A glutamine near the end of a helix sat at the heart of this site on the bacterial large ribosomal subunit protein uL22, just ahead of a loop rich in acidic residues. The binder was an antibody Fv, numbered sequentially along each chain. All structures and outcomes here were computer predictions, with binding judged from a model's assessment of the interface rather than measured.

Target sequence: MEPTIKYEAKAVQRYLRRAPRKLRLVADLVRGMNVETAINKLKHLNKAGAIEVSKVIRSASANLQDRFEDEVIEMSDLRIKTIMVDEGPTLKRIQPAPQGRAHPIRKRMSHITVIVEKKDESETTEE

Starting design: VH: QVQLVQSGAEVKKPGASVKVSCKASGYNFTWNKIHWVRQAPGQGLEWMGRIQVFAGRTKYAPRLQDRVTMTRDTSTSTVYMELSSLRSEDTAVYYCARLSFDGSGYWGQGTTVTVSS VL: DVVMTQSPLSLPVTLGQPASISCKSSQSLVRDDGRNALNWFQQRPGQSPRRLIYEASNRASGVPDRFSGSGSGTDFTLKISRVEAEDVGVYYCMQTLEHPYTFGQGTRLEIK

The two are predicted to dock like this:
Amino acid sequence: MEPTIKYEAKAVQRYLRRAPRKLRLVADLVRGMNVETAINKLKHLNKAGAIEVSKVIRSASANLQDRFEDEVIEMSDLRIKTIMVDEGPTLKRIQPAPQGRAHPIRKRMSHITVIVEKKDESETTEE
Amino acid sequence: QVQLVQSGAEVKKPGASVKVSCKASGYNFTWNKIHWVRQAPGQGLEWMGRIQVFAGRTKYAPRLQDRVTMTRDTSTSTVYMELSSLRSEDTAVYYCARLSFDGSGYWGQGTTVTVSS
Amino acid sequence: DVVMTQSPLSLPVTLGQPASISCKSSQSLVRDDGRNALNWFQQRPGQSPRRLIYEASNRASGVPDRFSGSGSGTDFTLKISRVEAEDVGVYYCMQTLEHPYTFGQGTRLEIK
Repeated sequence: MEPTIKYEAKAVQRYLRRAPRKLRLVADLVRGMNVETAINKLKHLNKAGAIEVSKVIRSASANLQDRFEDEVIEMSDLRIKTIMVDEGPTLKRIQPAPQGRAHPIRKRMSHITVIVEKKDESETTEE
Repeated sequence: QVQLVQSGAEVKKPGASVKVSCKASGYNFTWNKIHWVRQAPGQGLEWMGRIQVFAGRTKYAPRLQDRVTMTRDTSTSTVYMELSSLRSEDTAVYYCARLSFDGSGYWGQGTTVTVSS
Repeated sequence: DVVMTQSPLSLPVTLGQPASISCKSSQSLVRDDGRNALNWFQQRPGQSPRRLIYEASNRASGVPDRFSGSGSGTDFTLKISRVEAEDVGVYYCMQTLEHPYTFGQGTRLEIK
């Protein structure tokens, strides 16, 4: 049994107004990546949801830093251990239509979960 | 080499505000936490708070919480500490510091703030 | 707030002799992972502080091996095995277990 606390931290963003399928495509691109590499990739990605995924990765990384206040943990040592996109509630909206009855629009919401972890130096590999 | 360079000395009247800057150089600046510590003349060290540069998250000492604000500008690698409603007991040297373990000397040179009528 | 109490507050030492500084905390500084959130800083006259010891016993990079830290829980000690002229200054312990971080009062080390 490992008696020590692992160098990892989680962030969750709930109720994003983006469809889960679109966010999952972005999440798949960065799963398992080094955090610094993933953030750089998402910065230049022209896909819906890249900014939102990047924010959650950044938040998880910041949470790790908060958890280990008196240590220096370099971003180059972090990887995305887990990234998941769950379906949230569906928001029903009415879009006005000219000359006619309004028709419903379904606005899907999503939840993003990211867990980051520190890799030791012997396991650092360029992706 | 990583260095923290602070803005120059300031003289202020009671009731005013002061904003001290702390500029860092180095690739990893945005991933760090910068702490602010002050030292009144002839006295010990008092932790004021810290800013997590990457996310802009702050924690302040409760004694100062209603008067201190810490911000950062990642494009210039600079953090700021602003103390409002200054009193004579705020006269001190103000340090920014990376309170990391490795002994690389991550303290700024200090900024003297004098509050006098 | 965690109260940090240092003794002695003034420490005259003969050059080449050992020096010892005590730091007590009002509560245990042991984190959930067993590490002690206790640091030692040195401030030479007219200079910014620098870190000597982290996690109670680990020397920071570039700190001579004549400096050592020990202790756990609430009682901590900084030792200098052979005091040199450059060691003159004020030494602070600091807890980083919980906010607000707090320092001891300082111990002024002087060569007598």

The heavy chain met that glutamine, target Q65, and its helix, while both chains reached the loop from target F68 to E74. Each round was compared with the parent sequence, the best design up to that point.

Round 1 changed N to G at heavy-chain position 32 and Q to N at heavy-chain position 52. N32, in CDR-H1, had only grazed target Q65 and V72, while Q52, in CDR-H2, had rested against target A62 and Q65 and hydrogen-bonded to Q65, D66 and the A62 backbone. Predicted affinity decreased. N52 still bonded to target Q65 and D66 but lost the packing and the backbone bond, probably because it was shorter. The glycine's flexibility may also have contributed.

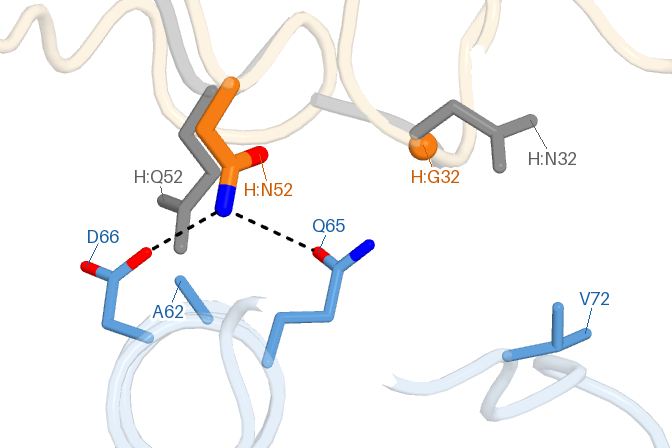
Heavy-chain N to G at position 32 and Q to N at position 52, with old side chains gray, new ones orange and target A62, Q65, D66 and V72 blue. Here and below, any dashes link polar atoms that lie close in one sampled model; the discussion ignores those that don't recur across predictions.

Round 2 combined Q to Y at heavy-chain position 52 with F to Y at heavy-chain position 54. The glutamine had bonded to the target helix, and F54 had lain against target R58 and M75. The modelled interaction became much weaker. No reliable pose emerged, so crowding by the larger side chains was only a possible explanation.

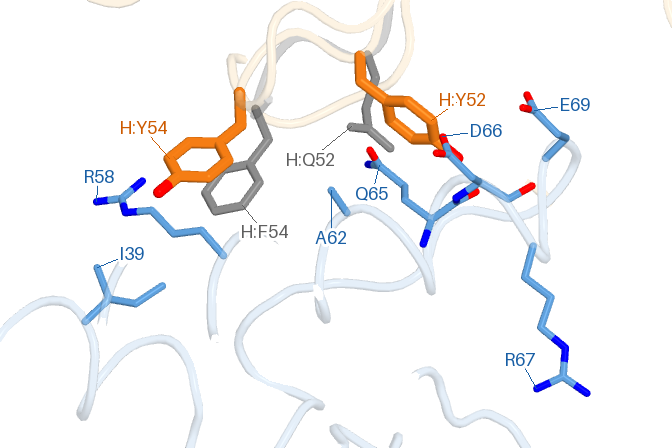
Heavy-chain Q to Y at position 52 and F to Y at position 54, overlaid on the parent pose near target R58, A62, Q65 and D66.

In round 3, the changes were W to F at heavy-chain position 31 and Q to R at heavy-chain position 52. Alongside the glutamine's helix contacts, W31 in CDR-H1 had covered target S61, Q65, E74, M75 and L78 and hydrogen-bonded to the I73 backbone. Predicted affinity fell sharply, and the model could not place the antibody with confidence. Phenylalanine lacks the indole's hydrogen-bond donor and arginine is longer than glutamine, so either change could have been responsible.

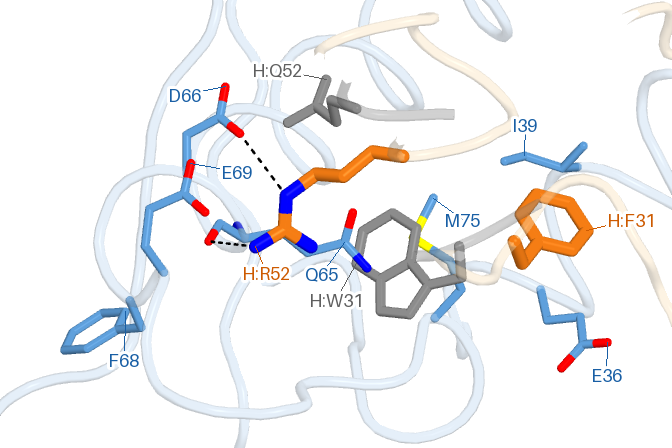
Heavy-chain W to F at position 31 and Q to R at position 52, with target Q65, D66, F68, E69 and M75.

Round 4 tested F to Y at heavy-chain position 54 alone, where the ring had touched target R58 and M75. This weakened the modelled interaction. Tyrosine kept both neighbours, although heavy-chain S100 lost contact with target V72. The added hydroxyl may have been costly to bury without a hydrogen-bond partner.

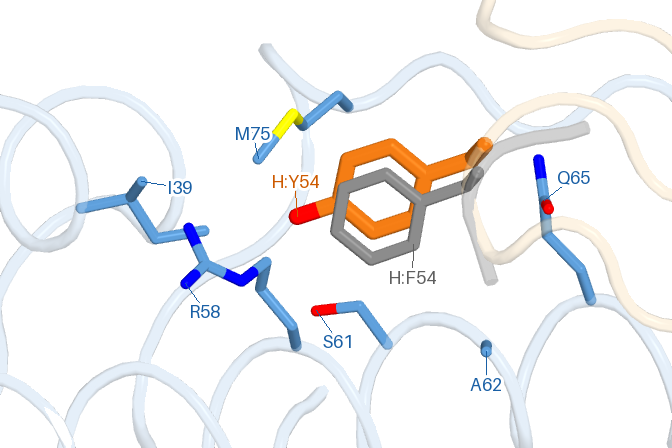
Heavy-chain F to Y at position 54, with target R58, S61, A62 and M75.

Round 5 brought K to R at heavy-chain position 33, in CDR-H1. The lysine had leaned on target Q65 and E69 and hydrogen-bonded to the backbones of Q65, F68 and E69. Predicted affinity was about the same, and the starting design remained the parent sequence. Arginine added a bond to the target E71 backbone, perhaps offset by lost packing on Q65 and between heavy-chain S100 and target V72.

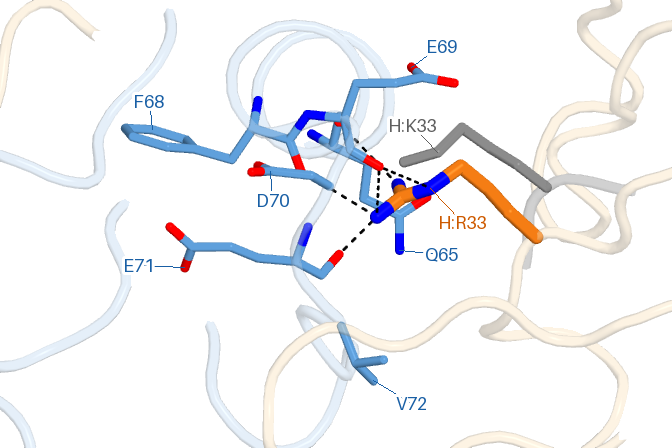
Heavy-chain K to R at position 33, with target Q65, F68, E69 and E71.

Round 6 changed F to N at heavy-chain position 101, a CDR-H3 residue that had rested on target E71. The modelled interaction got stronger, and the change was carried forward. N101 lay against target D70 and E71, and its backbone hydrogen-bonded to that of D70. A small polar residue probably let the two loops meet more closely than the bulky ring had.

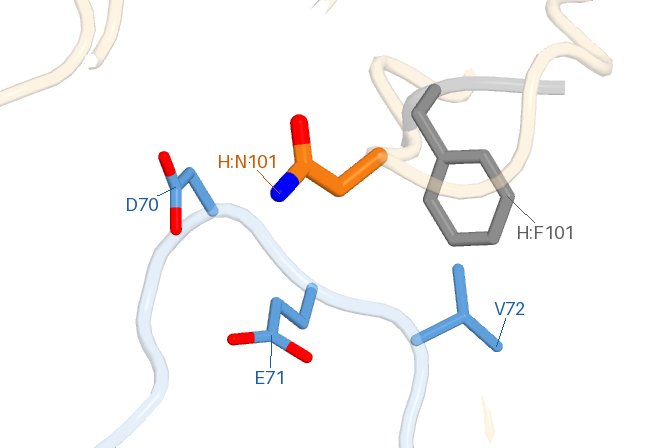
Heavy-chain F to N at position 101, with target D70, E71 and V72.

On this new parent sequence, round 7 repeated F to Y at heavy-chain position 54, still beside target R58 and M75. Predicted affinity decreased again. The tyrosine touched the same residues, so the contacts did not explain the loss, though the repeat suggested that the hydroxyl itself was unwelcome.

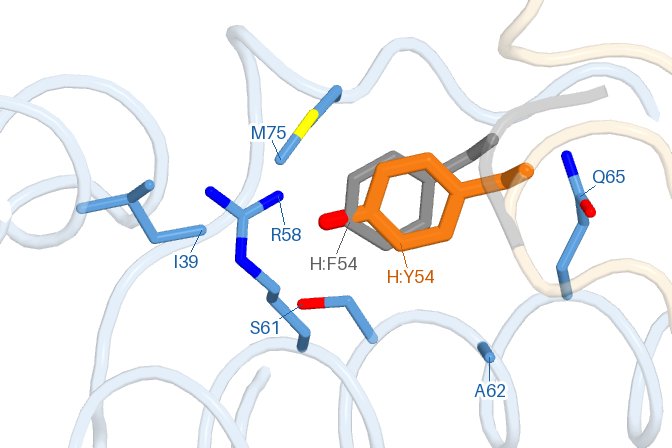
Heavy-chain F to Y at position 54, beside target R58, A62, Q65 and M75.

Round 8 made the change R to S at heavy-chain position 57. This CDR-H2 arginine had lain across target A62, hydrogen-bonded to N63 and formed a salt bridge with D66. A large decrease in predicted affinity followed. Serine scarcely reached target D66, suggesting that length and positive charge both mattered here. Elsewhere, heavy-chain N101 lost its backbone bond to target D70, and light-chain E55 came near the similarly charged target E71.

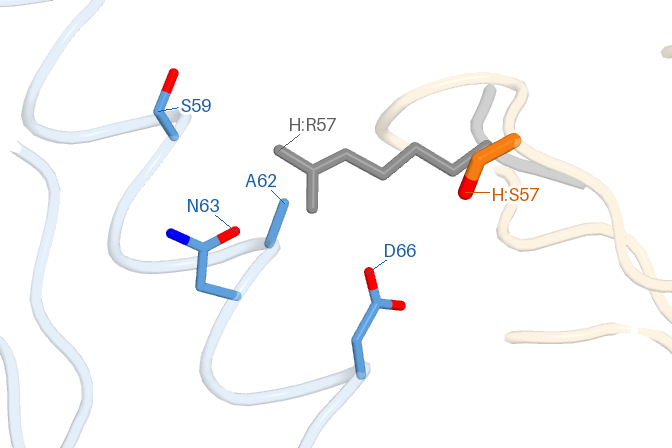
Heavy-chain R to S at position 57, with target S59, A62, N63 and D66.

Round 9 paired R to I at light-chain position 31 with R to Y at light-chain position 35. These CDR-L1 arginines had formed salt bridges with target D70 and E71, respectively. The modelled interaction was far weaker, with no dependable pose. Removing both positive charges facing the acidic loop was the likely cause, but their shares could not be separated.

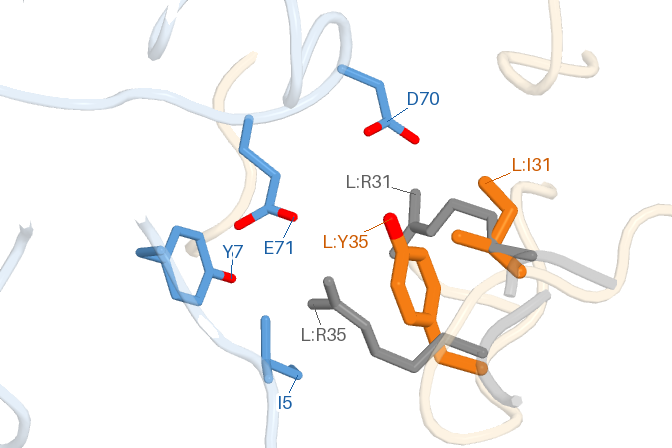
Light-chain R to I at position 31 and R to Y at position 35, overlaid on the parent pose near target I5, Y7, D70 and E71.

Round 10 tried K to I at heavy-chain position 33, replacing the lysine that had bonded to the backbones of target Q65, F68 and E69. Predicted affinity increased, and I33 joined the parent sequence. Isoleucine gave up those bonds but stayed against target Q65 and E69. Heavy-chain F54 gained contact with target A62 and light-chain Y101 bonded to target E69, while heavy-chain W31 lost a backbone bond to target Q65 and light-chain H99 its packing on target E69. Burying a charge here may have cost more than the lysine's bonds repaid.

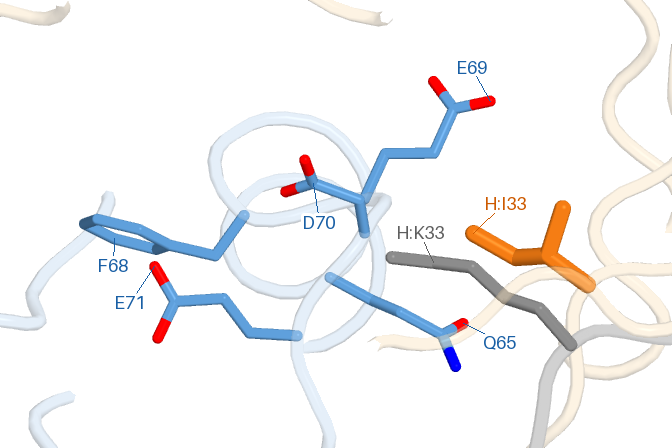
Heavy-chain K to I at position 33, with target Q65, F68 and E69.

In round 11, the change was F to M at heavy-chain position 54, whose ring now touched target R58, A62 and M75. The modelled interaction weakened. Methionine reached target R58, S61 and A62 but not M75. Heavy-chain R57 also slipped off target A62, although heavy-chain S100 gained contact with target V72. Together with the tyrosine results, this suggested a preference for a rigid, wholly nonpolar ring.

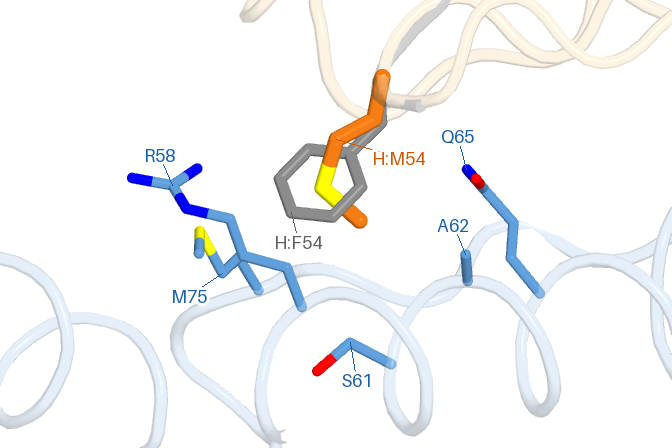
Heavy-chain F to M at position 54, with target R58, S61, A62 and M75.

Round 12 changed R to E at heavy-chain position 50, in CDR-H2, where arginine had formed salt bridges with target D66 and E69. Predicted affinity went down. The glutamate sat close to both acids and probably repelled them, and a new salt bridge from heavy-chain K59 to target D66 apparently did not make up the difference.

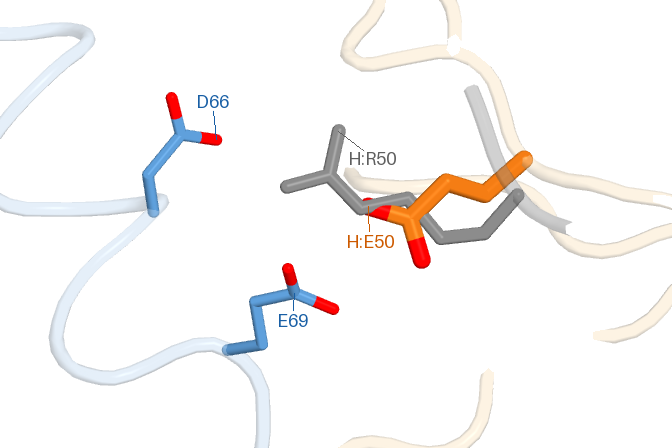
Heavy-chain R to E at position 50, with target D66 and E69.

Round 13 combined S to V at heavy-chain position 100 with D to Y at light-chain position 33. The CDR-H3 serine had only brushed target D70 and V72, while the CDR-L1 aspartate had touched target I5 and sat near the negative E71. The modelled interaction grew stronger, and both changes were kept. V100 settled against target D70 and V72, Y33 covered target I5 and F68, and heavy-chain N101 gained a hydrogen bond to target D70. Fuller packing and relief of charge repulsion were both plausible reasons, as neither change was tested alone.

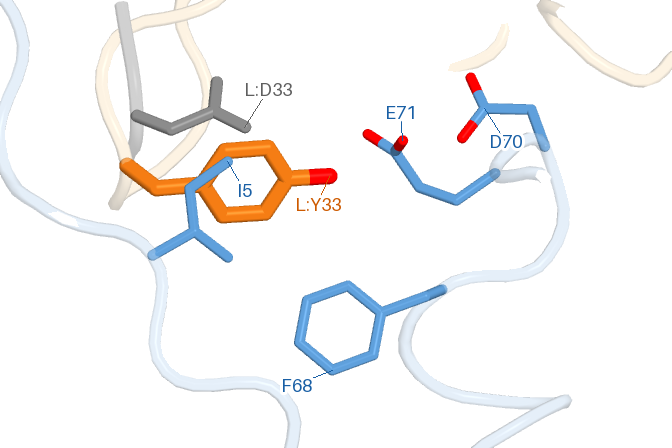
Light-chain D to Y at position 33, with target I5, F68, D70 and E71.

Round 14 introduced L to R at heavy-chain position 99, a CDR-H3 residue in only marginal contact with target D70. Predicted affinity held about level, so the parent sequence stood. Arginine formed a salt bridge with target D70, bonded to its backbone and touched V72. However, heavy-chain V100 lost its packing on both residues and heavy-chain N101 lost its backbone pairing with target D70, so the new contacts seemed merely to replace old ones.

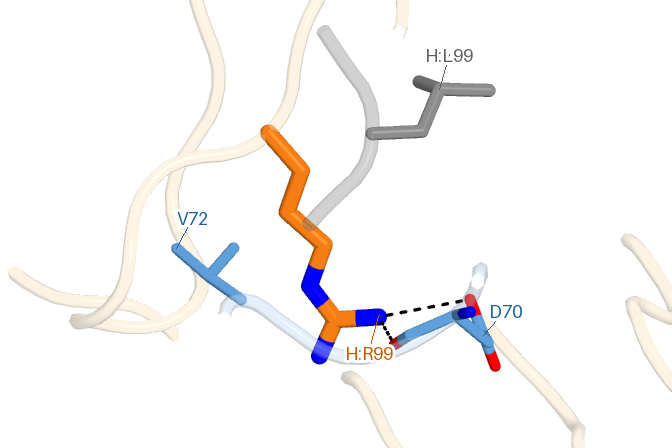
Heavy-chain L to R at position 99, with the earlier binder overlaid on the new pose near target D70 and V72.

Round 15 tested I to H at heavy-chain position 33, where isoleucine had pressed against target Q65 and E69. The modelled interaction was about as strong as before, and isoleucine stayed. Histidine kept both contacts and hydrogen-bonded to target D66, while heavy-chain W31 exchanged several contacts for others. Since histidine is often neutral, the result fitted a preference for uncharged packing here.

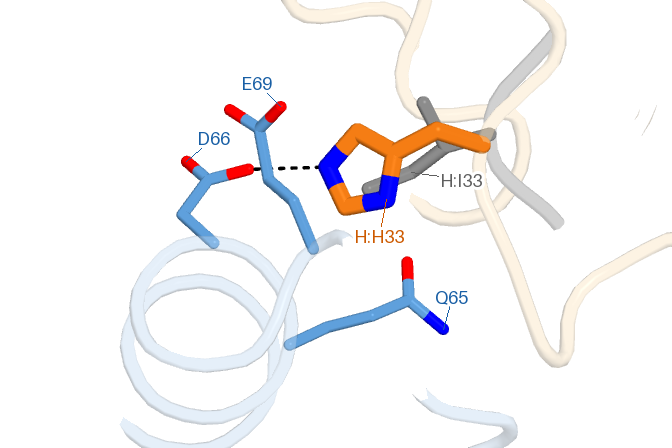
Heavy-chain I to H at position 33, with target Q65, D66 and E69.

Round 16 changed R to N at light-chain position 31, which had made a salt bridge with target D70. Predicted affinity hardly moved, and the change was not kept. Asparagine found no lasting target contact. The bridge appeared dispensable in this background, perhaps because heavy-chain N101 and light-chain T96 also engaged target D70.

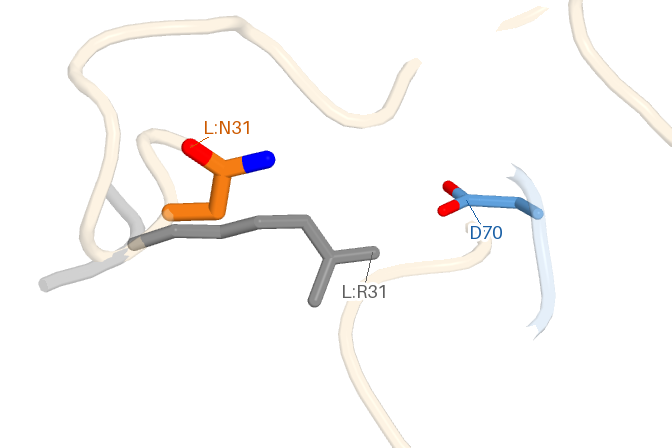
Light-chain R to N at position 31, with target D70.

The best design came from round 13, and its modelled interaction was far stronger than that of the start. It carried heavy-chain K to I at position 33, S to V at position 100 and F to N at position 101, plus light-chain D to Y at position 33.

Final design: VH: QVQLVQSGAEVKKPGASVKVSCKASGYNFTWNIIHWVRQAPGQGLEWMGRIQVFAGRTKYAPRLQDRVTMTRDTSTSTVYMELSSLRSEDTAVYYCARLVNDGSGYWGQGTTVTVSS VL: DVVMTQSPLSLPVTLGQPASISCKSSQSLVRDYGRNALNWFQQRPGQSPRRLIYEASNRASGVPDRFSGSGSGTDFTLKISRVEAEDVGVYYCMQTLEHPYTFGQGTRLEIK

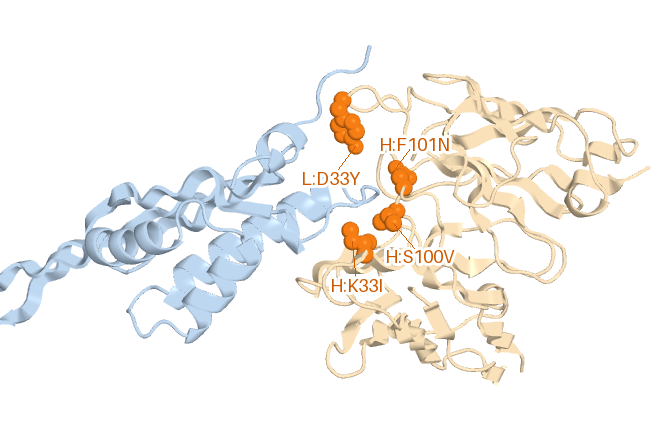
The whole final complex, with the target pale blue, the binder pale orange and side chains that differ from the start as orange spheres.

Around the target helix and M75, the predictions favored heavy-chain F54 as a nonpolar ring, with heavy-chain R57 facing target D66 and heavy-chain R50 bridging target D66 and E69. Heavy-chain W31 supplied broad packing and heavy-chain Q52 hydrogen bonds, although neither was changed alone. Against target Q65 and E69, heavy-chain position 33 did best with isoleucine or histidine.

Along the acidic loop, the predictions favored a small polar residue at heavy-chain position 101 and, as a pair, valine at heavy-chain position 100 and tyrosine at light-chain position 33. Light-chain R31 could be spared while light-chain R35 remained, but replacing both arginines sharply reduced predicted affinity. The other changes to avoid were in the heavy chain: an acid at position 50, a short neutral residue at 57, and tyrosine or methionine at 54. Despite the site's acidity, new arginines at heavy-chain positions 33 and 99 brought no predicted gain.